The starting design is an antibody Fv modelled against an Sm domain-containing protein from candidate division MSBL1, with its heavy chain (HC) making most of the contacts and its light chain (LC) assisting. Every structure and binding effect here is computed, not measured.

Target sequence: MKNKNNNLIQMTEDKPISLEELLDKEITVQPKGKQKLRGTLTKFDDYMNLVLKNVKEYKDEELVKEYELVVVKGGNIQSITI

Starting design: VH: QVQLVQSGAEVKKPGASVKVSCKASGYTLRGFLTHWVRQAPGQGLEWVGWISIARDSTFYAQKFRGRVTMTRDTSISTAYMELSRLRSDDTAVYYCARINPKIMSTAFAYWGRGTLVTVSS VL: QAVLTQPPSVSGAPGQRVTISCTGSSSNIGGGSDVHWYQQLPGTAPKLLIYGDNERPSGVPDRFSGSKSGTSASLAITGLQAEDEADYYCQSSDVSVRARVFGGGTQLTVL

Backbone model:
């Protein structure tokens, strides 16, 4: 991961992708020390705080909980995948 | 403090192409898209598409696919929109716009002053 | 053909209240997408007036307010003033066409 410009995230490729490009797409967020979340990105800010809707929480790849809406604080994010 | 500075007015004939520029000044957030919105005289706003300055990724509204090409020059923080095979109904003011990263919103908070493109037959 | 439907015009006298409707569908407003409003004075670029259905940017007076219910949104202007004479556009995001979509615009005349 290189330089993290505001709202850019490093993907598995060399070129970073912006959070704005991910709006309305389903993404997976790995919070620090918490279970993986998958949901639709609806909002973000320049601190990488995220609002996800229709969220599924997974433990060891098993669906364990669903939420209508989740706010993820940017400081609690370990990684974001598509 | 963000300003979007657009190129000057253009007059074109049907069948030609036009390329409009939009330079971000004040600061440039490479992680944000430059959106293009047009407005024909006396008509409403119409979203054309966006380009990512950071990685040259684009997305075009279906109506413009095949005629619009968006490019960028990251060294001068400038996005370009080129529209080809111009018709008289492409006469419009073309705006660039961006969101405000300080609010949790997808609204266009920053707009260029617009570039008038006139296509006269 | 705007994806969101607005009345073409509304009018009011100074001091009165007017409302401008914005009607969409389940793929945009009805699906929970935010509604934003822009004011466009003659000869100028649009200016963000309301974002996130009902939030006012700094500098926008509180006589402008927004609301959303079902597949529709509304902009209300109270205490109407002559400088409010402008065109007003609603905007949302549409998941079926993956696009930002605008209303057709409403011309407000202050009598």
């Amino acid at each position: 991961m290189k330089n993290k410009n505001n709202n850019l995230i490093q993907m598995t490729e060399d070129k970073p992708i912006s959070l704005e490009e991910l709006l309305d797409k389903e993404i997976t967020v790995q919070p620090k020390g918490k279970q993986k979340l998958r949901g639709t990105l609806t909002k973000f800010d320049d601190y990488m705080n995220l609002v996800l809707k229709n969220v599924k929480e997974y433990k060891d790849e098993e669906l364990v909980k669903e939420y209508e809406l989740v706010v993820v604080k940017g400081g609690n994010i370990q990684s974001i995948t598509i | 403090q963000v300003q979007l500075v657009q190129s000057g007015a253009e007059v074109k004939k049907p069948g030609a192409s036009v390329k409009v520029s939009c330079k971000a000044s004040g600061y440039t957030l490479r992680g944000f898209l430059t959106h293009w919105v047009r407005q024909a005289p006396g008509q409403g706003l119409e979203w054309v598409g966006w380009i990512s300055i950071a990685r040259d990724s684009t997305f075009y509204a279906q109506k413009f696919r095949g005629r619009v090409t968006m490019t960028r020059d990251t060294s001068i923080s400038t996005a370009y929109m080129e529209l080809s095979r111009l018709r008289s109904d492409d006469t419009a003011v073309y705006y660039c716009a961006r969101i405000n990263p300080k609010i949790m919103s997808t609204a266009f908070a920053y707009w260029g002053r617009g570039t008038l493109v006139t296509v006269s037959s | 053909q705007a994806v969101l439907t607005q009345p073409p015009s509304v009018s009011g006298a100074p001091g009165q209240r007017v409302t401008i409707s914005c009607t969409g569908s389940s793929s945009n407003i009805g699906g929970g997408s935010d509604v934003h409003w822009y004011q466009q004075l003659p000869g100028t670029a649009p200016k963000l007036l309301i974002y996130g259905d009902n939030e006012r940017p700094s500098g926008v007076p509180d006589r402008f307010s927004g609301s959303k219910s079902g597949t529709s949104a509304s902009l209300a202007i109270t205490g109407l003033q002559a400088e409010d004479e402008a065109d007003y556009y609603c905007q949302s995001s549409d998941v079926s066409v993956r696009a930002r979509v605008f209303g057709g615009g409403t011309q407000l005349t202050v009598l």

Numbering is sequential along each chain, and residues without HC or LC belong to the target. The antibody surrounds two helical glutamates: HC His35 hydrogen-bonds to Glu20, while Glu21 takes hydrogen bonds from HC Ser52 and HC Ser57 and a salt bridge from HC Arg55. CDR-H3 lies along Lys43 to Asp46, and LC Asp34 pairs with Lys43.

Trial 1. What happens with arginine in place of HC Lys102 (CDR-H3) and leucine in place of LC Gly32 (CDR-L1)?

Prediction: A predicted gain makes this the current lead. Arginine forms a salt bridge with Asp46, which the lysine only grazed. Leucine rests against Thr40 and Lys53, where glycine had no lasting contact, and plausibly buries their nonpolar portions. Either substitution could be responsible.

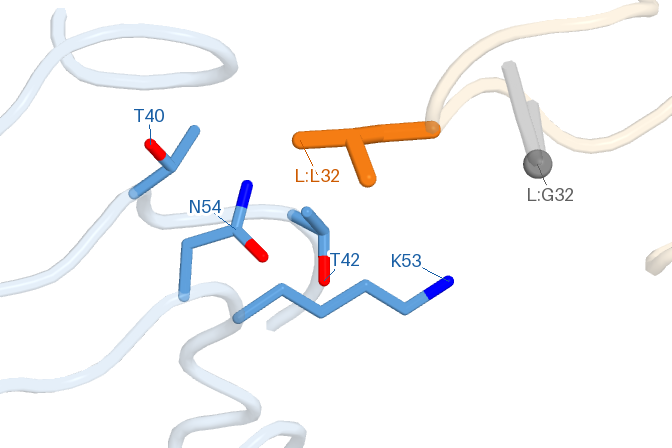
Leucine (orange) in place of LC Gly32 (gray), with target Thr40, Thr42, Lys53 and Asn54 in blue. Here and below, any dashes link polar atoms that lie close in one sampled model; the text counts only contacts that most of the models share.

Trial 2. What about glycine in place of HC His35 (CDR-H1) and asparagine in place of HC Pro101 (CDR-H3)?

Prediction: The calculation strongly disfavors the pair and finds no reliable pose. Glycine cannot supply histidine's hydrogen bond to Glu20, and polar asparagine may be a poor substitute for proline's ring against Asp45 and Asp46.

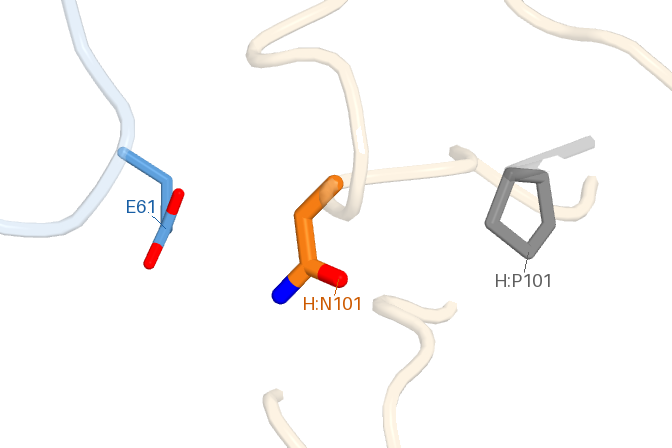
Asparagine in place of HC Pro101, designs overlaid, with target Glu61.

Trial 3. How does the design fare with arginine in place of HC Ser52 (CDR-H2) and threonine in place of LC Leu32?

Prediction: Predicted affinity falls sharply, and the antibody's placement becomes uncertain. Arginine complements Glu21 in charge but may be too bulky where serine made a hydrogen bond. Threonine offers Thr40 and Lys53 less nonpolar surface than leucine.

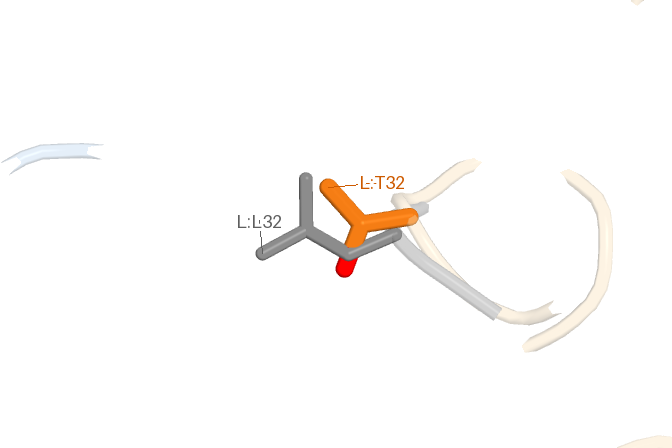
Threonine in place of LC Leu32, designs overlaid, with no target residue within drawing range.

Trial 4. What follows from arginine in place of HC Ile99 and leucine in place of HC Met104, both in CDR-H3?

Prediction: The result is a large predicted loss, with no trustworthy arrangement. Arginine may bury a charge where isoleucine met Glu20 and Phe44. Branched leucine may fit less well than flexible methionine among Lys43, Phe44, Asp45, Asn49 and Val51.

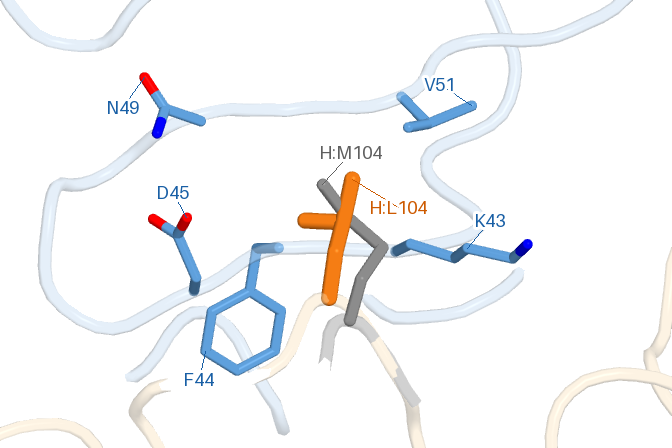
Leucine in place of HC Met104, with target Lys43, Phe44, Asp45, Asn49 and Val51.

Trial 5. What about asparagine in place of HC Trp50 (CDR-H2) and glutamate in place of HC Met104?

Prediction: These are predicted to destabilize the complex greatly, leaving its geometry unresolved. Asparagine lacks the broad ring that lay against Glu21, and glutamate could be repelled by Asp45.

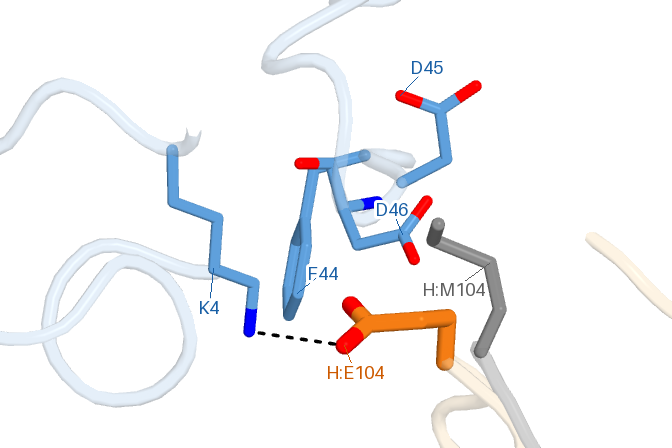
Glutamate in place of HC Met104, designs overlaid, with target Lys4, Phe44, Asp45 and Asp46.

Trial 6. What comes of asparagine in place of HC Ser57 (CDR-H2) and methionine in place of HC Ser105 (CDR-H3)?

Prediction: Binding is predicted to weaken greatly, and no dependable pose emerges. In the current lead, HC Ser57 hydrogen-bonds to Glu21 and HC Ser105 just brushes Phe44. Larger side chains may crowd either spot.

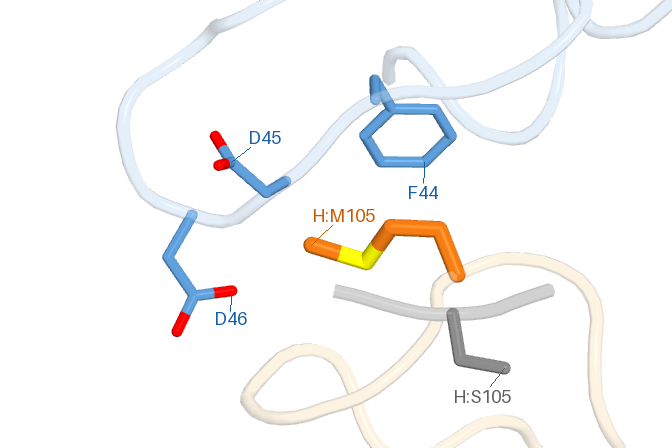
Methionine in place of HC Ser105, designs overlaid, with target Phe44, Asp45 and Asp46.

Trial 7. What is the effect of tyrosine in place of HC Ile99 and lysine in place of HC Arg102?

Prediction: Predicted affinity falls. Tyrosine keeps the Glu20 contact but trades Phe44 for Leu23, while LC Val95 comes against Asp24. Lysine preserves the Asp46 salt bridge, so the lost Phe44 packing is a plausible cause, though it is not isolated.

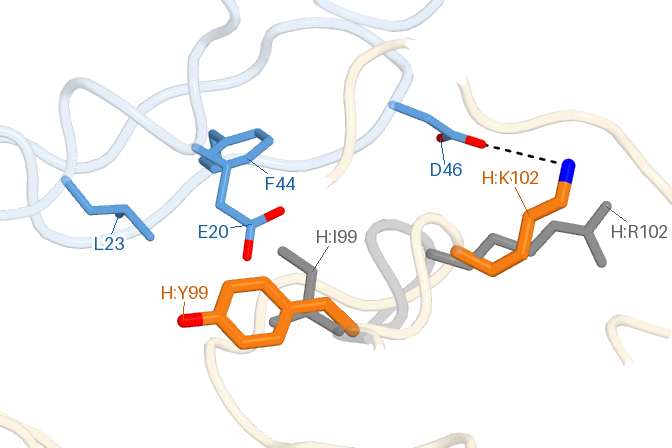
Tyrosine in place of HC Ile99 and lysine in place of HC Arg102, with target Glu20, Leu23, Phe44 and Asp46.

Trial 8. What about isoleucine in place of HC Leu33 (CDR-H1) and aspartate in place of HC Ser105?

Prediction: The pair is heavily disfavored by the calculation, which cannot place it with confidence. Leucine lay against Glu20 and Glu21, its backbone hydrogen-bonded to Glu20, and isoleucine's earlier branching may disturb that fit. Aspartate adds negative charge near an already acidic stretch of the target.

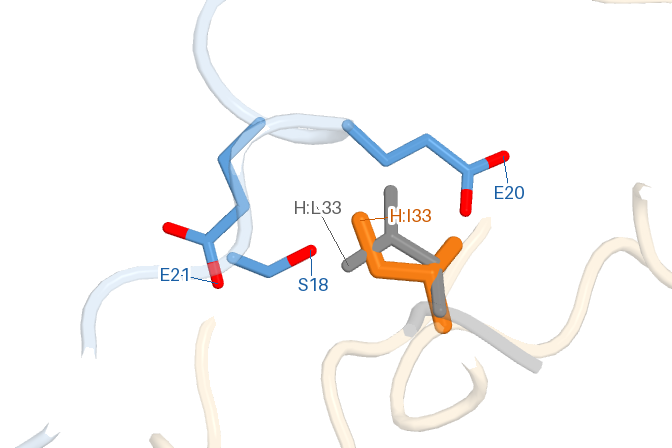
Isoleucine in place of HC Leu33, with target Ser18, Glu20 and Glu21.

Trial 9. What comes of phenylalanine in place of HC Leu29 (CDR-H1) and valine in place of HC Pro101?

Prediction: The pair is predicted to strengthen binding, and both substitutions enter the current lead. Valine gives up proline's backbone hydrogen bond to Asp46 but extends its packing from Asp45 and Asp46 to Phe44. Neither residue at HC position 29 steadily touches the target, so valine's nonpolar contact is the simpler explanation, although phenylalanine could act through loop shape.

Elsewhere, HC Gly31 moves its backbone hydrogen bond from Ser18 to Asn7, and HC Arg55 gains contact with Lys15 and Pro16. HC Phe32 leaves Phe44, and HC Ser57 loses its bond to Glu21.

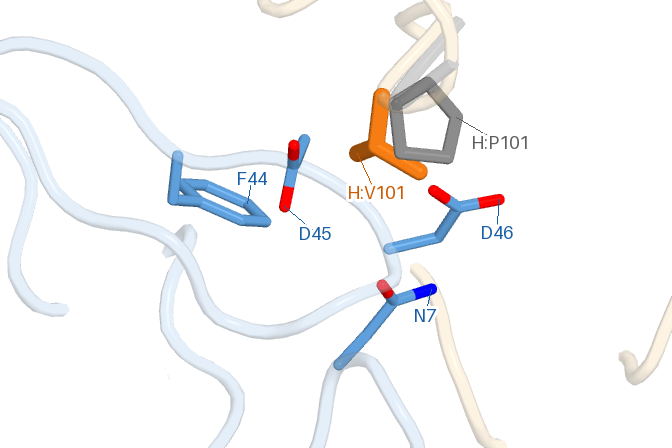
Valine in place of HC Pro101, with target Asn7, Phe44, Asp45 and Asp46.

Trial 10. What happens with asparagine in place of HC Ser57 and histidine in place of HC Met104?

Prediction: Predicted affinity is about unchanged, so the current lead stays. Asparagine restores a hydrogen bond to Glu21, while histidine keeps only Lys43 of methionine's partners. The pose shifts: HC Ser105 engages Phe44 and the LC Gly31 backbone bonds to Lys53, but contacts with Asn7, Leu8 and Lys15 are lost. These changes appear to cancel. Tolerance of asparagine here casts suspicion on HC Met105 in trial 6.

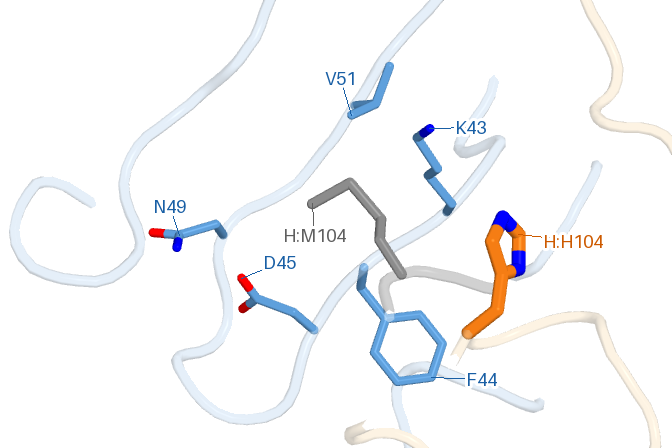
Histidine in place of HC Met104, with target Lys43, Phe44, Asp45, Asn49 and Val51.

Trial 11. What about alanine in place of HC Thr106 (CDR-H3) and aspartate in place of LC Ser93 (CDR-L3)?

Prediction: A large predicted loss follows, with the binding mode unclear. Alanine may fall short of Leu23, which threonine touched. Aspartate could be repelled by Asp24, which serine lightly contacted.

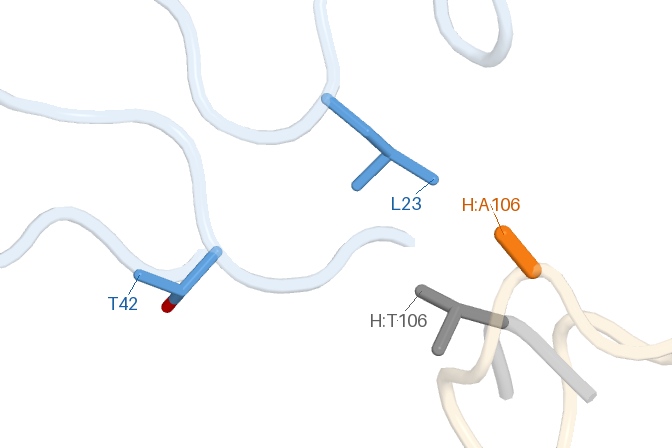
Alanine in place of HC Thr106, with target Leu23 and Thr42.

Trial 12. What follows from tyrosine in place of HC Trp50 and leucine in place of HC Arg55, both in CDR-H2?

Prediction: Predicted affinity falls steeply, without a convincing pose. Leucine cannot reproduce arginine's salt bridge to Glu21 and may not span Lys15, Pro16 and Ile17 as it did. Tyrosine offers Glu21 a smaller ring.

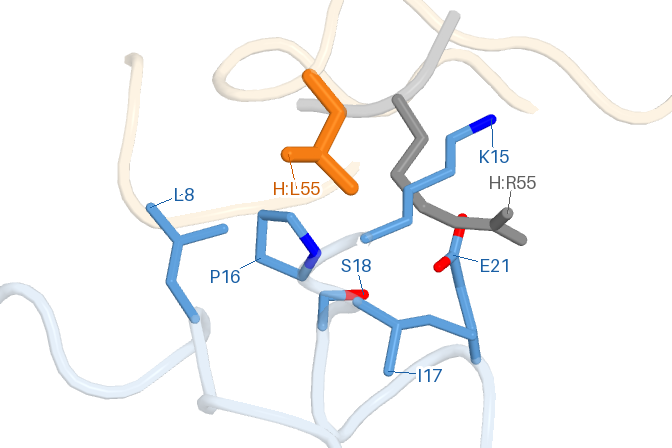
Leucine in place of HC Arg55, with target Leu8, Lys15, Pro16, Ile17, Ser18 and Glu21.

Trial 13. How does the design fare with leucine in place of HC Arg30 (CDR-H1) and tyrosine in place of LC Asp34 (CDR-L1)?

Prediction: The pair is predicted to destabilize the complex severely, and its orientation is uncertain. Arginine only skimmed Leu8 and Pro16, whereas aspartate formed a salt bridge with Lys43. Losing that charge pair is one plausible cause.

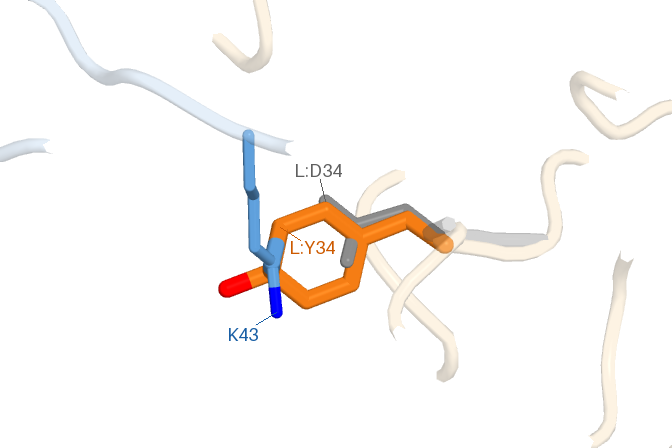
Tyrosine in place of LC Asp34, designs overlaid, with target Lys43.

Trial 14. What if leucine in place of HC Arg30 comes with serine in place of LC Leu32?

Prediction: The calculation strongly disfavors this too. Serine loses the packing against Thr40 and Lys53, and HC Leu30 merely brushes Leu8. HC Trp50 leaves Glu21 and HC Ala54 leaves Leu8, although HC Arg55 rearranges and HC Ser57 regains its Glu21 bond. This fits a useful role for LC Leu32, but replacing HC Arg30 could contribute both here and in trial 13.

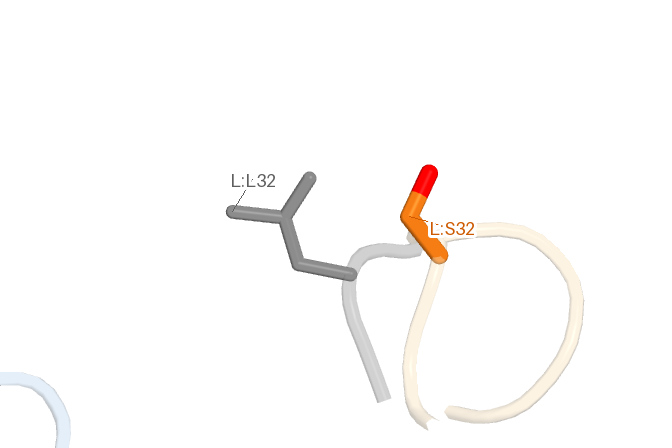
Serine in place of LC Leu32, designs overlaid, with no target residue within drawing range.

Trial 15. What is the effect of phenylalanine in place of HC Ala54 (CDR-H2) and glutamine in place of LC Asp34?

Prediction: Binding is predicted to weaken greatly, and no pose is reliable. Phenylalanine may overfill alanine's space beside Leu8, and neutral glutamine cannot form the Lys43 salt bridge.

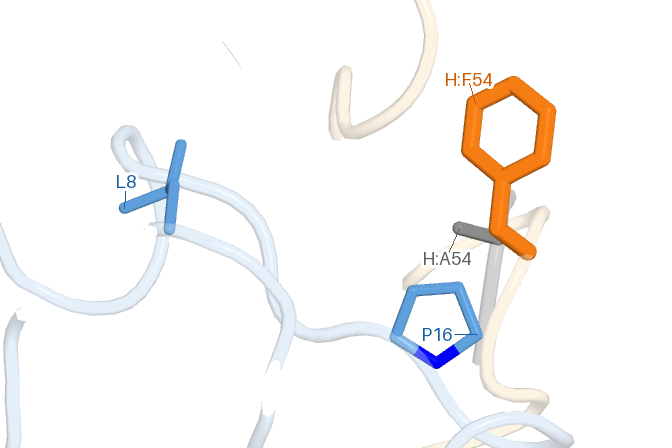
Phenylalanine in place of HC Ala54, with target Leu8 and Pro16.

The best design overall comes from trial 9 and carries HC Phe29, HC Val101, HC Arg102 and LC Leu32. It shows a large predicted gain over the start, with moderate confidence in the modelled interface.

Final design: VH: QVQLVQSGAEVKKPGASVKVSCKASGYTFRGFLTHWVRQAPGQGLEWVGWISIARDSTFYAQKFRGRVTMTRDTSISTAYMELSRLRSDDTAVYYCARINVRIMSTAFAYWGRGTLVTVSS VL: QAVLTQPPSVSGAPGQRVTISCTGSSSNIGGLSDVHWYQQLPGTAPKLLIYGDNERPSGVPDRFSGSKSGTSASLAITGLQAEDEADYYCQSSDVSVRARVFGGGTQLTVL

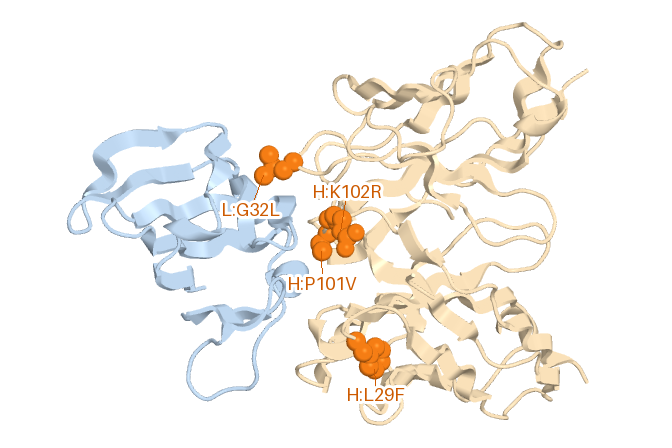
The final complex, with the target pale blue, the binder pale orange and the substituted side chains as orange spheres.

The predictions favor a binder that surrounds Glu20 and Glu21 with hydrogen-bond donors (HC His35, HC Ser52), positive charges (HC Arg55, LC Arg100) and nonpolar surface (HC Leu33, HC Trp50). Around Phe44 they favor medium-sized nonpolar side chains, namely HC Ile99, HC Val101 and HC Met104, though histidine is tolerated at the last in one pairing. Complementary charges flank this patch, with LC Asp34 facing Lys43 and HC Arg102 facing Asp46. LC Leu32 extends the packing to Thr40 and Lys53, and HC Thr106 to Leu23.

The calculations disfavor combinations that remove salt bridges, put bulky residues at HC positions 52, 54 or 105, add acids near the target's aspartates, or make LC position 32 small and polar. Because every trial pairs two substitutions, these preferences at single positions remain inferences.